Side-chain changes in a nanobody against a ChsH2 zinc ribbon protein

The target was a bacterial protein containing a ChsH2 rubredoxin-like zinc ribbon domain, and the binder was a 117-residue nanobody. All structures and binding effects described here were computed, and none was measured.

Target sequence: MNRSGPIRIPFRYAAGETGSRFLVALRDDQRILGSRCTTCERVQCPASSFCPHCGGATPETVDVQPEGNLVSWTEIPGRGVYGLVRLEGADTALLHRLLGPSTTWAIGLRVRARFAEERTGSVCDIEGFEAMEGGRP

Starting nanobody: EVQLVESGGGLVQPGGSLRLSCAASGGTIDLHIMGWFRQAPGKEREFVAAIIVLFGETAYADSVKGRFTISADNSKNTAYLQMNSLKPEDTAVYYCAKMDWFFPSDWGQGTLVTVSS

This is the structural model for those sequences.
Amino acid sequence: MNRSGPIRIPFRYAAGETGSRFLVALRDDQRILGSRCTTCERVQCPASSFCPHCGGATPETVDVQPEGNLVSWTEIPGRGVYGLVRLEGADTALLHRLLGPSTTWAIGLRVRARFAEERTGSVCDIEGFEAMEGGRP
Amino acid sequence: EVQLVESGGGLVQPGGSLRLSCAASGGTIDLHIMGWFRQAPGKEREFVAAIIVLFGETAYADSVKGRFTISADNSKNTAYLQMNSLKPEDTAVYYCAKMDWFFPSDWGQGTLVTVSS
């Protein structure tokens, strides 16, 4: 490898570093990381090497909370219920499985992450999101 | 593992349009985020657009907002990038990616777009 410089996949390398940081924090500490864009200052979650709002650099990682609000949801027959969840501290929504029957869900419902018991360094280290009971914080 | 095949690249004059396609096989795209990235010679690969396929939510880099539109057709297991008002600085190899959240897990081979008079 070393000619005129190594073959580079700079985006993959940058995504690998940021993605690895996110996945390690999720696996080892049950922490969910976002990243802050230096240009528009929005926080993306999960942390990423690019800002989906403006395309700017996102070098700083920040913690976001494992709870938030359901933005949208749908049921896929035979495959389960899925939603977009905006976690507290993030400006973007996270796509994941919703845990519970389809009669549970409404836009605006408060939800929290259920972490997998066995975590392997993947997005499935969050099993999905479940409804927060009581409604009172 | 999903295989992604891009098509639709080519030579186009400034101000012209192209539509890129990204056909997926070996898995479905509906539970994923599909993205388009581009890499000009000597530069790092950069984000262009993404779509959360199941919900239709889209995101764009500022440099292409208003000119490019990402979409997906679940029945064809295909994502698209409509590129309008093309400029010479849009010249690049365009890559489709399937993402677990924002972590690309599978990439296409790329399709070259050249914008030149």
């Amino acid at each position: 490898m070393n000619r005129s410089g190594p073959i580079r996949i700079p985006f993959r390398y940058a995504a690998g570093e940021t993605g690895s940081r996110f996945l390690v924090a999720l696996r080892d500490d049950q922490r969910i990381l976002g990243s802050r864009c230096t240009t528009c200052e929005r926080v993306q979650c999960p942390a990423s090497s690019f800002c989906p709002h403006c395309g700017g650099a996102t070098p700083e990682t920040v913690d976001v909370q494992p709870e938030g609000n359901l933005v949208s949801w749908t049921e896929i027959p035979g495959r389960g219920v899925y939603g977009l969840v905006r976690l507290e501290g993030a400006d973007t929504a996270l796509l994941h499985r919703l845990l519970g029957p389809s009669t549970t869900w409404a836009i605006g419902l408060r939800v929290r992450a259920r972490f997998a018991e066995e975590r392997t360094g993947s997005v499935c280290d969050i099993e999905g999101f479940e409804a927060m009971e009581g409604g009172r914080p | 593992e999903v295989q992604l095949v891009e098509s639709g690249g080519g030579l186009v004059q400034p101000g012209g349009s192209l539509r890129l396609s990204c056909a997926a096989s070996g898995g479905t795209i509906d539970l994923h985020i599909m993205g388009w990235f581009r890499q000009a010679p000597g530069k790092e690969r950069e984000f262009v657009a993404a779509i959360i396929v199941l919900f239709g939510e889209t995101a764009y880099a500022d440099s292409v907002k208003g000119r490019f539109t990402i979409s997906a057709d679940n029945s064809k297991n295909t994502a698209y990038l409509q590129m309008n008002s093309l400029k010479p600085e849009d010249t690049a190899v365009y890559y489709c990616a399937k993402m677990d959240w924002f972590f690309p897990s599978d990439w296409g081979q790329g399709t070259l777009v050249t914008v030149s008079s």

Residues are numbered sequentially along each chain, without an antibody numbering scheme. The site comprised a largely hydrophobic strand surface including Thr74, Ile76, Tyr82 and Leu84, a loop running from Cys45 to Gly55, and a helical patch around Phe22, Leu23 and Val123. The nanobody's CDR1 and CDR2 met the strands, its framework met the loop, and CDR3 reached both the loop and the helices. Every change below was made in the binder, with the starting nanobody as the first running best.

Design 1. F55Y, in CDR2, was predicted to impair binding severely. Binder Phe55 had rested against target Ser72, Trp73, Thr74, Gly83, Leu84 and Leu95. Tyrosine kept only Ser72 and Leu84, and neighbouring binder Leu54 lost target Tyr82. The added hydroxyl probably found neither room nor a good partner there, displacing the ring.

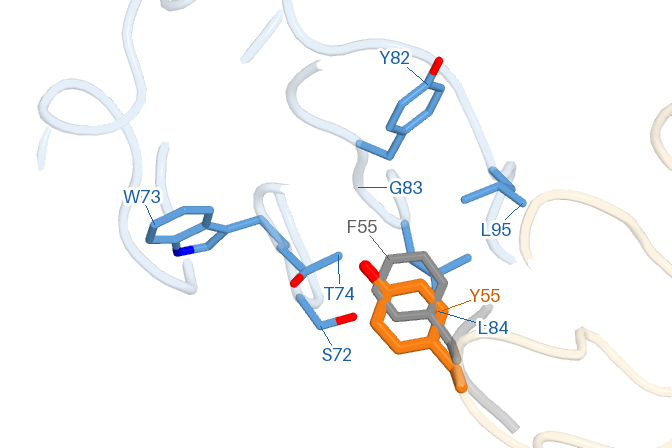
F55Y beside target Ser72, Trp73, Thr74, Leu84 and Leu95, with the old side chain gray, the new one orange and the target's residues blue. Only one of the repeated predictions is pictured each time, with dashes for its possible hydrogen bonds; some don't hold up in repeat predictions, and the text doesn't count them.

Design 2. After I52N and F55L in CDR2 and F102L in CDR3, predicted binding was greatly reduced. No reliable placement emerged, so the new contacts were unknown. Binder Ile52 had covered target Leu84, and Phe102 had lain against target Phe50 and Pro52. Making one hydrophobic residue polar while removing two rings plausibly cost nonpolar contact, but the effects could not be separated.

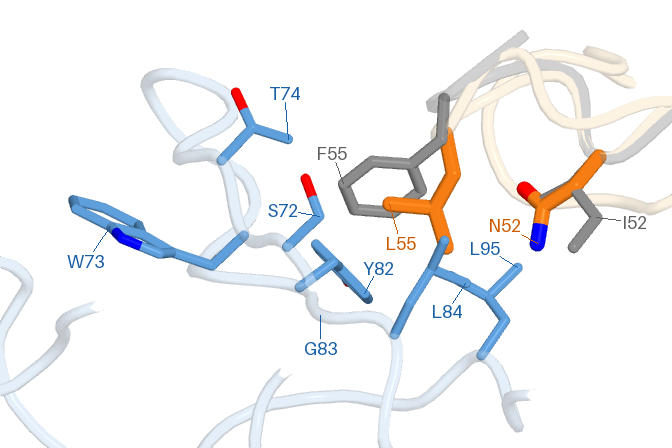
F55L and I52N laid onto the earlier pose, near target Trp73, Leu84 and Leu95.

Design 3. With I52V and A59V, both in CDR2, the binder underperformed the running best in the prediction. Val52, a carbon shorter than isoleucine, only grazed target Leu84 and Leu95. Val59 met target Pro52 as alanine had, but framework Asp62 lost its backbone hydrogen bond to target Cys54. Either the shorter reach at 52 or the extra bulk at 59 could have been responsible.

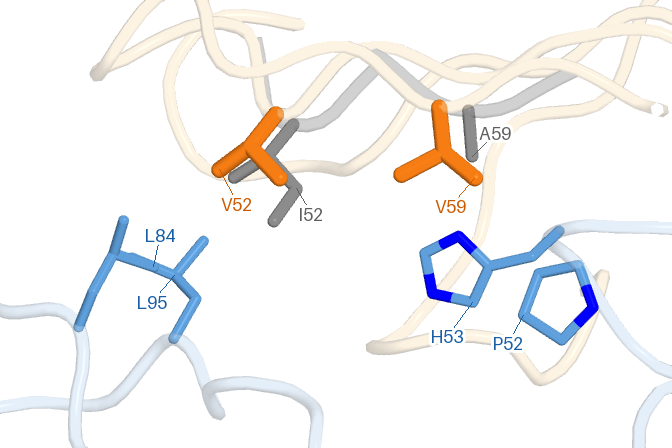
A59V and I52V with target Pro52, His53, Leu84 and Leu95.

Design 4. Relative to the running best, F55L alone strongly disfavored complex formation in the model. The binder could not be positioned with confidence. Leucine is hydrophobic but branched and smaller, which suggested that the strand surface needed the flat ring of phenylalanine. This change could by itself have accounted for design 2.

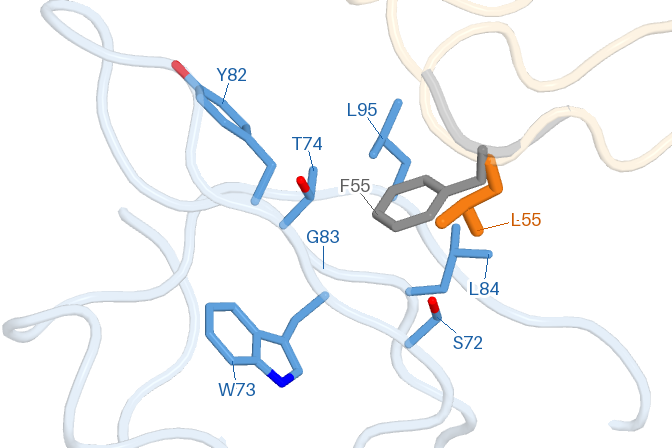
F55L laid onto the earlier pose, among target Ser72, Trp73, Thr74 and Leu84.

Design 5. The binder carrying L31M in CDR1, L54H in CDR2 and F103S in CDR3 was predicted to bind far more weakly. Its orientation was unresolved. Binder Leu31 and Leu54 had shared target Ile76 and Tyr82, while Phe103 had covered target Gly19, Phe22, Leu23, Pro46 and Val123. Polar histidine and serine probably suited these nonpolar patches poorly, although neither was tested alone.

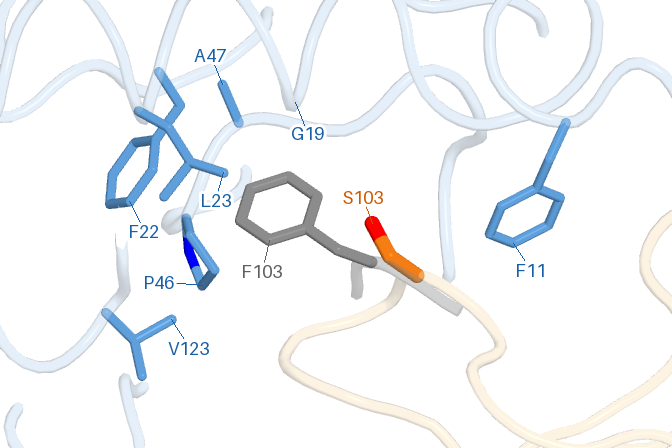
F103S with target Gly19, Phe22, Leu23, Pro46 and Val123.

Design 6. The F55R, A59Y, W101S variant was expected to bind much less strongly. Again there was no dependable model of the complex. In CDR3, Trp101 had touched target Phe22, Pro46, Leu94, His96 and Val123 and hydrogen-bonded to the backbone of Leu95. Its loss could not be blamed specifically, because the variant also put a charge at 55 and a large ring at 59.

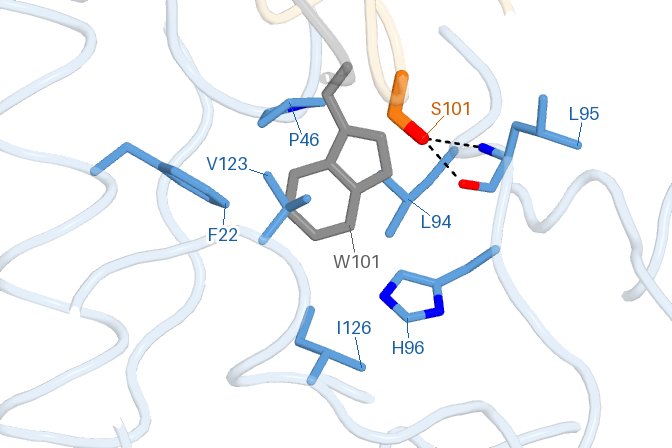
W101S with target Phe22, Pro46, Leu95, His96 and Val123.

Design 7. F55D was computed to impair binding severely. It left the binder without a well-defined position. Aspartate is short and costly to strip of water, so it probably could not replace a ring against target Leu84 and Leu95. The starting nanobody remained the running best.

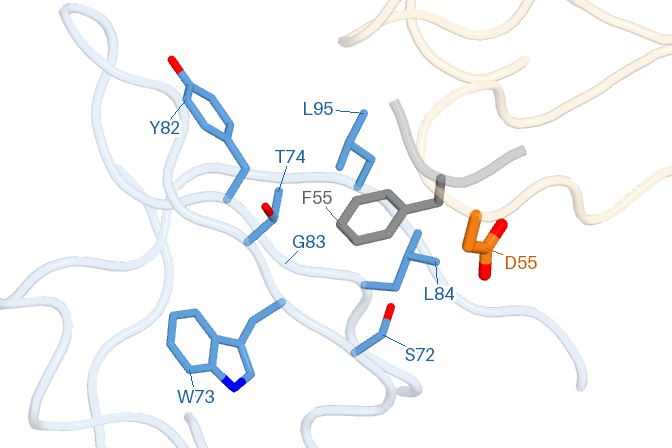
F55D with target Trp73, Thr74, Leu84 and Leu95.

Design 8. After F102W and F103Y, both in CDR3, predicted binding was improved. The larger Trp102 kept target Phe50 and Pro52 and also reached Ser48. Tyr103 gave up target Leu23 and Val123 but gained Ala15 and a hydrogen bond to the backbone of Ala47, a partner for its hydroxyl. Both changes were carried forward.

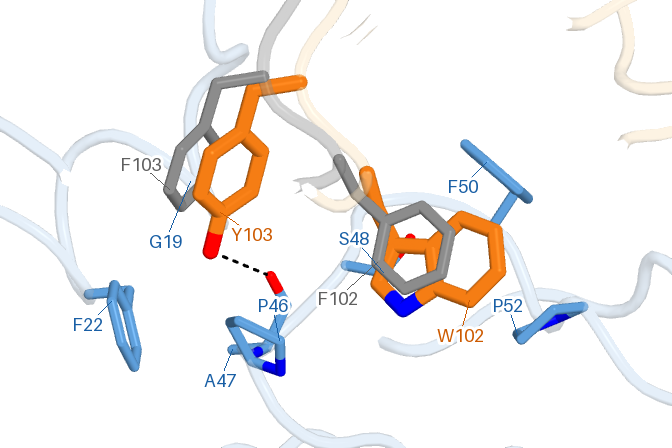
F103Y and F102W with target Phe22, Ala47, Ser48, Phe50 and Pro52.

Design 9. With the reversion W102F, the binder underperformed the running best in the model. Phenylalanine retained target Phe50 and Pro52 but lost Ser48. This isolated a benefit of Trp102, probably because its broader ring covered more of the loop, and tryptophan was kept.

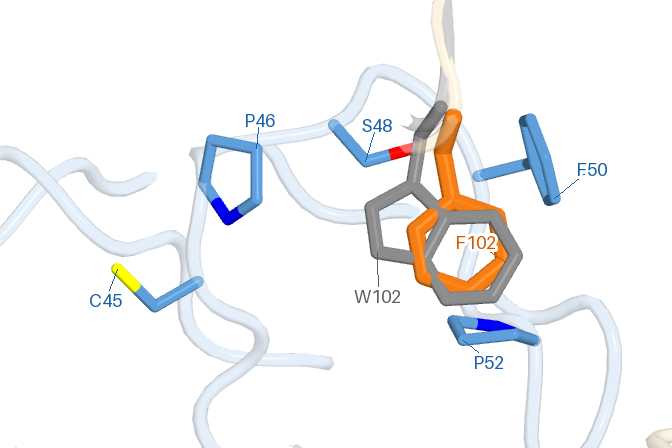
W102F with target Ser48, Phe50 and Pro52.

Design 10. Together, D30A in CDR1 and L54D and F55R in CDR2 were predicted to disfavor complex formation strongly. No trustworthy binding arrangement was found. Alanine could not form the salt bridge that binder Asp30 had made with target Arg79, and two charges replaced hydrophobic residues facing the strands. Since Phe55 was also removed, the separate importance of Asp30 and Leu54 remained unknown.

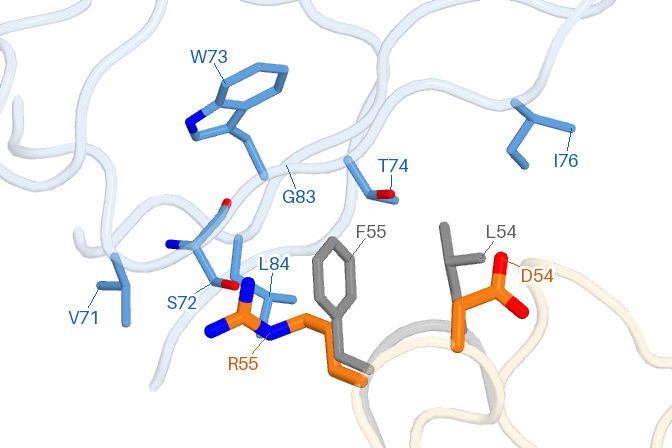
F55R and L54D laid onto the earlier pose, near target Trp73, Thr74, Ile76 and Leu84.

Design 11. The binder carrying A59R in CDR2 and Y103W and P104W in CDR3 was computed to bind far more weakly. Arg59 only brushed target Pro52 and Thr92, Trp103 traded the tyrosine's contacts for Val123, and Trp104 skimmed Phe50 where proline had skimmed Ala14. The whole binder shifted: Trp102 took up target Phe22 and Val123, Trp101 lost Phe22 and Pro46, and the Asp62 hydrogen bond disappeared. Three enlarged side chains were probably more than the original fit could accommodate.

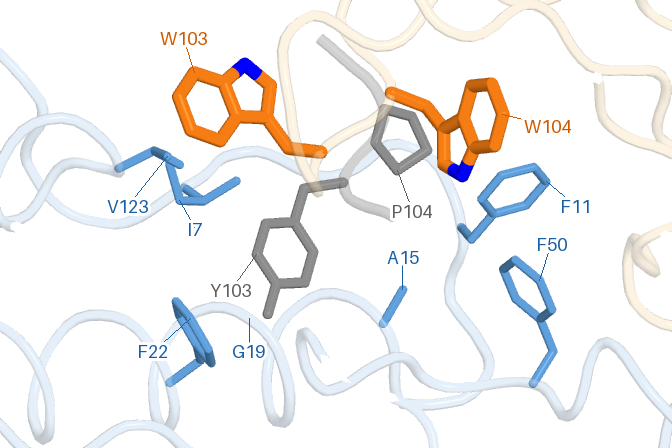
Y103W and P104W with target Ala15, Phe22, Phe50 and Val123.

Design 12. The W101Y, Y103F variant was expected to bind less strongly. Tyr101 lost target Phe22 and exchanged the hydrogen bond to the Leu95 backbone for one to His96. Phe103 still touched target Ala47 but, lacking a hydroxyl, could not hydrogen-bond to it, and it lost Ala15. Either change might have explained the decline.

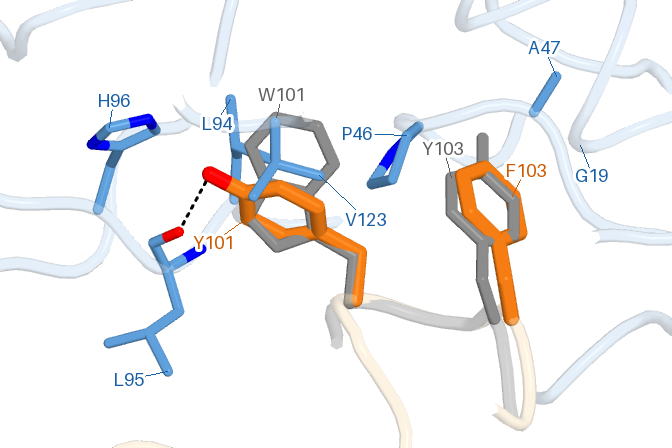
W101Y and Y103F with target Pro46, Ala47, Leu95 and His96.

Design 13. I33T, in CDR1, was predicted to improve binding. Neither isoleucine nor threonine touched the target consistently, so direct contacts did not explain the result. However, binder Ile52 now reached target Leu95 and binder Glu57 regained Leu84, suggesting that the smaller residue let CDR2 settle closer. This design became the running best.

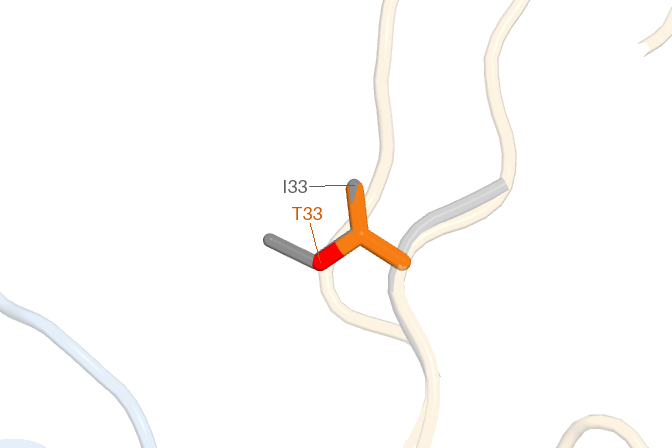
I33T, with no target residue close enough to be drawn.

Design 14. After L31M in CDR1 and D100Y and S105D in CDR3, predicted binding was reduced. Met31 preserved the leucine's contacts with target Ile76, Arg79 and Tyr82. Tyr100 met target Val123 more fully than aspartate had, and Asp105 lightly touched Ala14 as well as Tyr13. Binder Ile52 lost target Leu95, but the contacts otherwise offered little explanation.

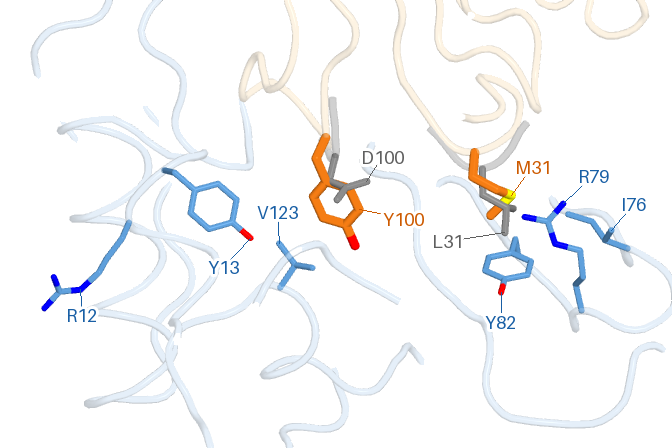
L31M and D100Y with target Ile76, Arg79, Tyr82 and Val123.

Design 15. With D100E, W101G and Y103I, all in CDR3, the binder outperformed the running best in the prediction. The longer Glu100 made fuller contact with target Val123. Gly101 surrendered the tryptophan's contacts and hydrogen bond, merely grazing target Pro46. Ile103 lost the hydrogen bond to target Ala47 but added Leu23 to Ala15, Gly19, Phe22 and Pro46, and binder Met99 gained target Phe50. Glycine may have freed the loop to seat its hydrophobic neighbours better, though no change was isolated. All three were kept.

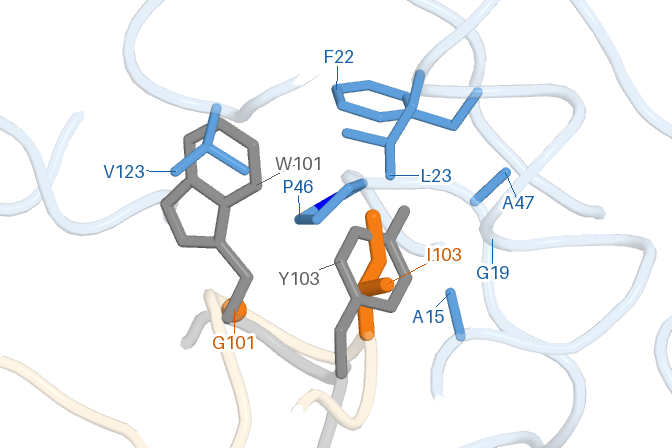
Y103I and W101G with target Ala15, Phe22, Leu23, Pro46 and Val123.

Design 15 was the best overall, with a confidently modelled interface and predicted binding far better than that of the start. It differed from the starting nanobody by I33T, D100E, W101G, F102W and F103I.

Final nanobody: EVQLVESGGGLVQPGGSLRLSCAASGGTIDLHTMGWFRQAPGKEREFVAAIIVLFGETAYADSVKGRFTISADNSKNTAYLQMNSLKPEDTAVYYCAKMEGWIPSDWGQGTLVTVSS

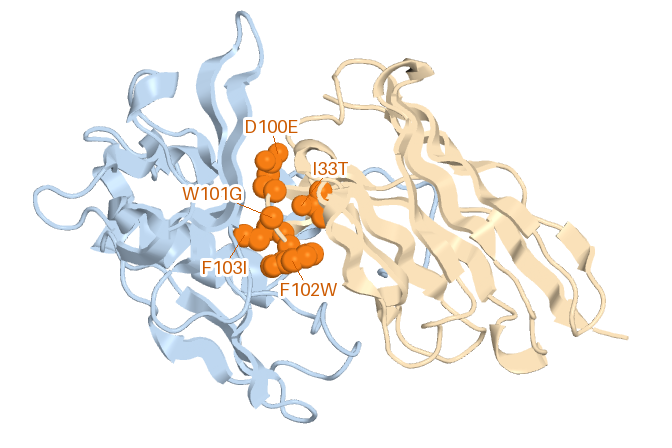
The final complex, with the target pale blue, the binder pale orange and the side chains that differ from the start as orange spheres.

Against this target, the predictions most clearly favored phenylalanine at binder position 55, on the strands around target Trp73 and Leu84; tyrosine, leucine and aspartate each did far worse. They also favored tryptophan over phenylalanine at 102, against target Phe50 and Pro52, and threonine over isoleucine at 33. Position 103 appeared to suit a medium or large side chain covering target Phe22 and Pro46, either tyrosine or isoleucine, while 101 needed no ring when accompanied by Glu100 and Ile103.

The best design also retained hydrophobic Leu31, Ile52 and Leu54 on the strands, a small Ala59 beside target Pro52, and the salt bridge from Asp30 to target Arg79. Framework Phe37 and Phe47 lay against the target's loop, whose backbone was hydrogen-bonded by Asp62 and Lys65. None of these was tested alone. The predictions argued chiefly against replacing Phe55 and, less certainly, against polar substitutions at 52 and 54 or combining bulky residues at 59, 103 and 104.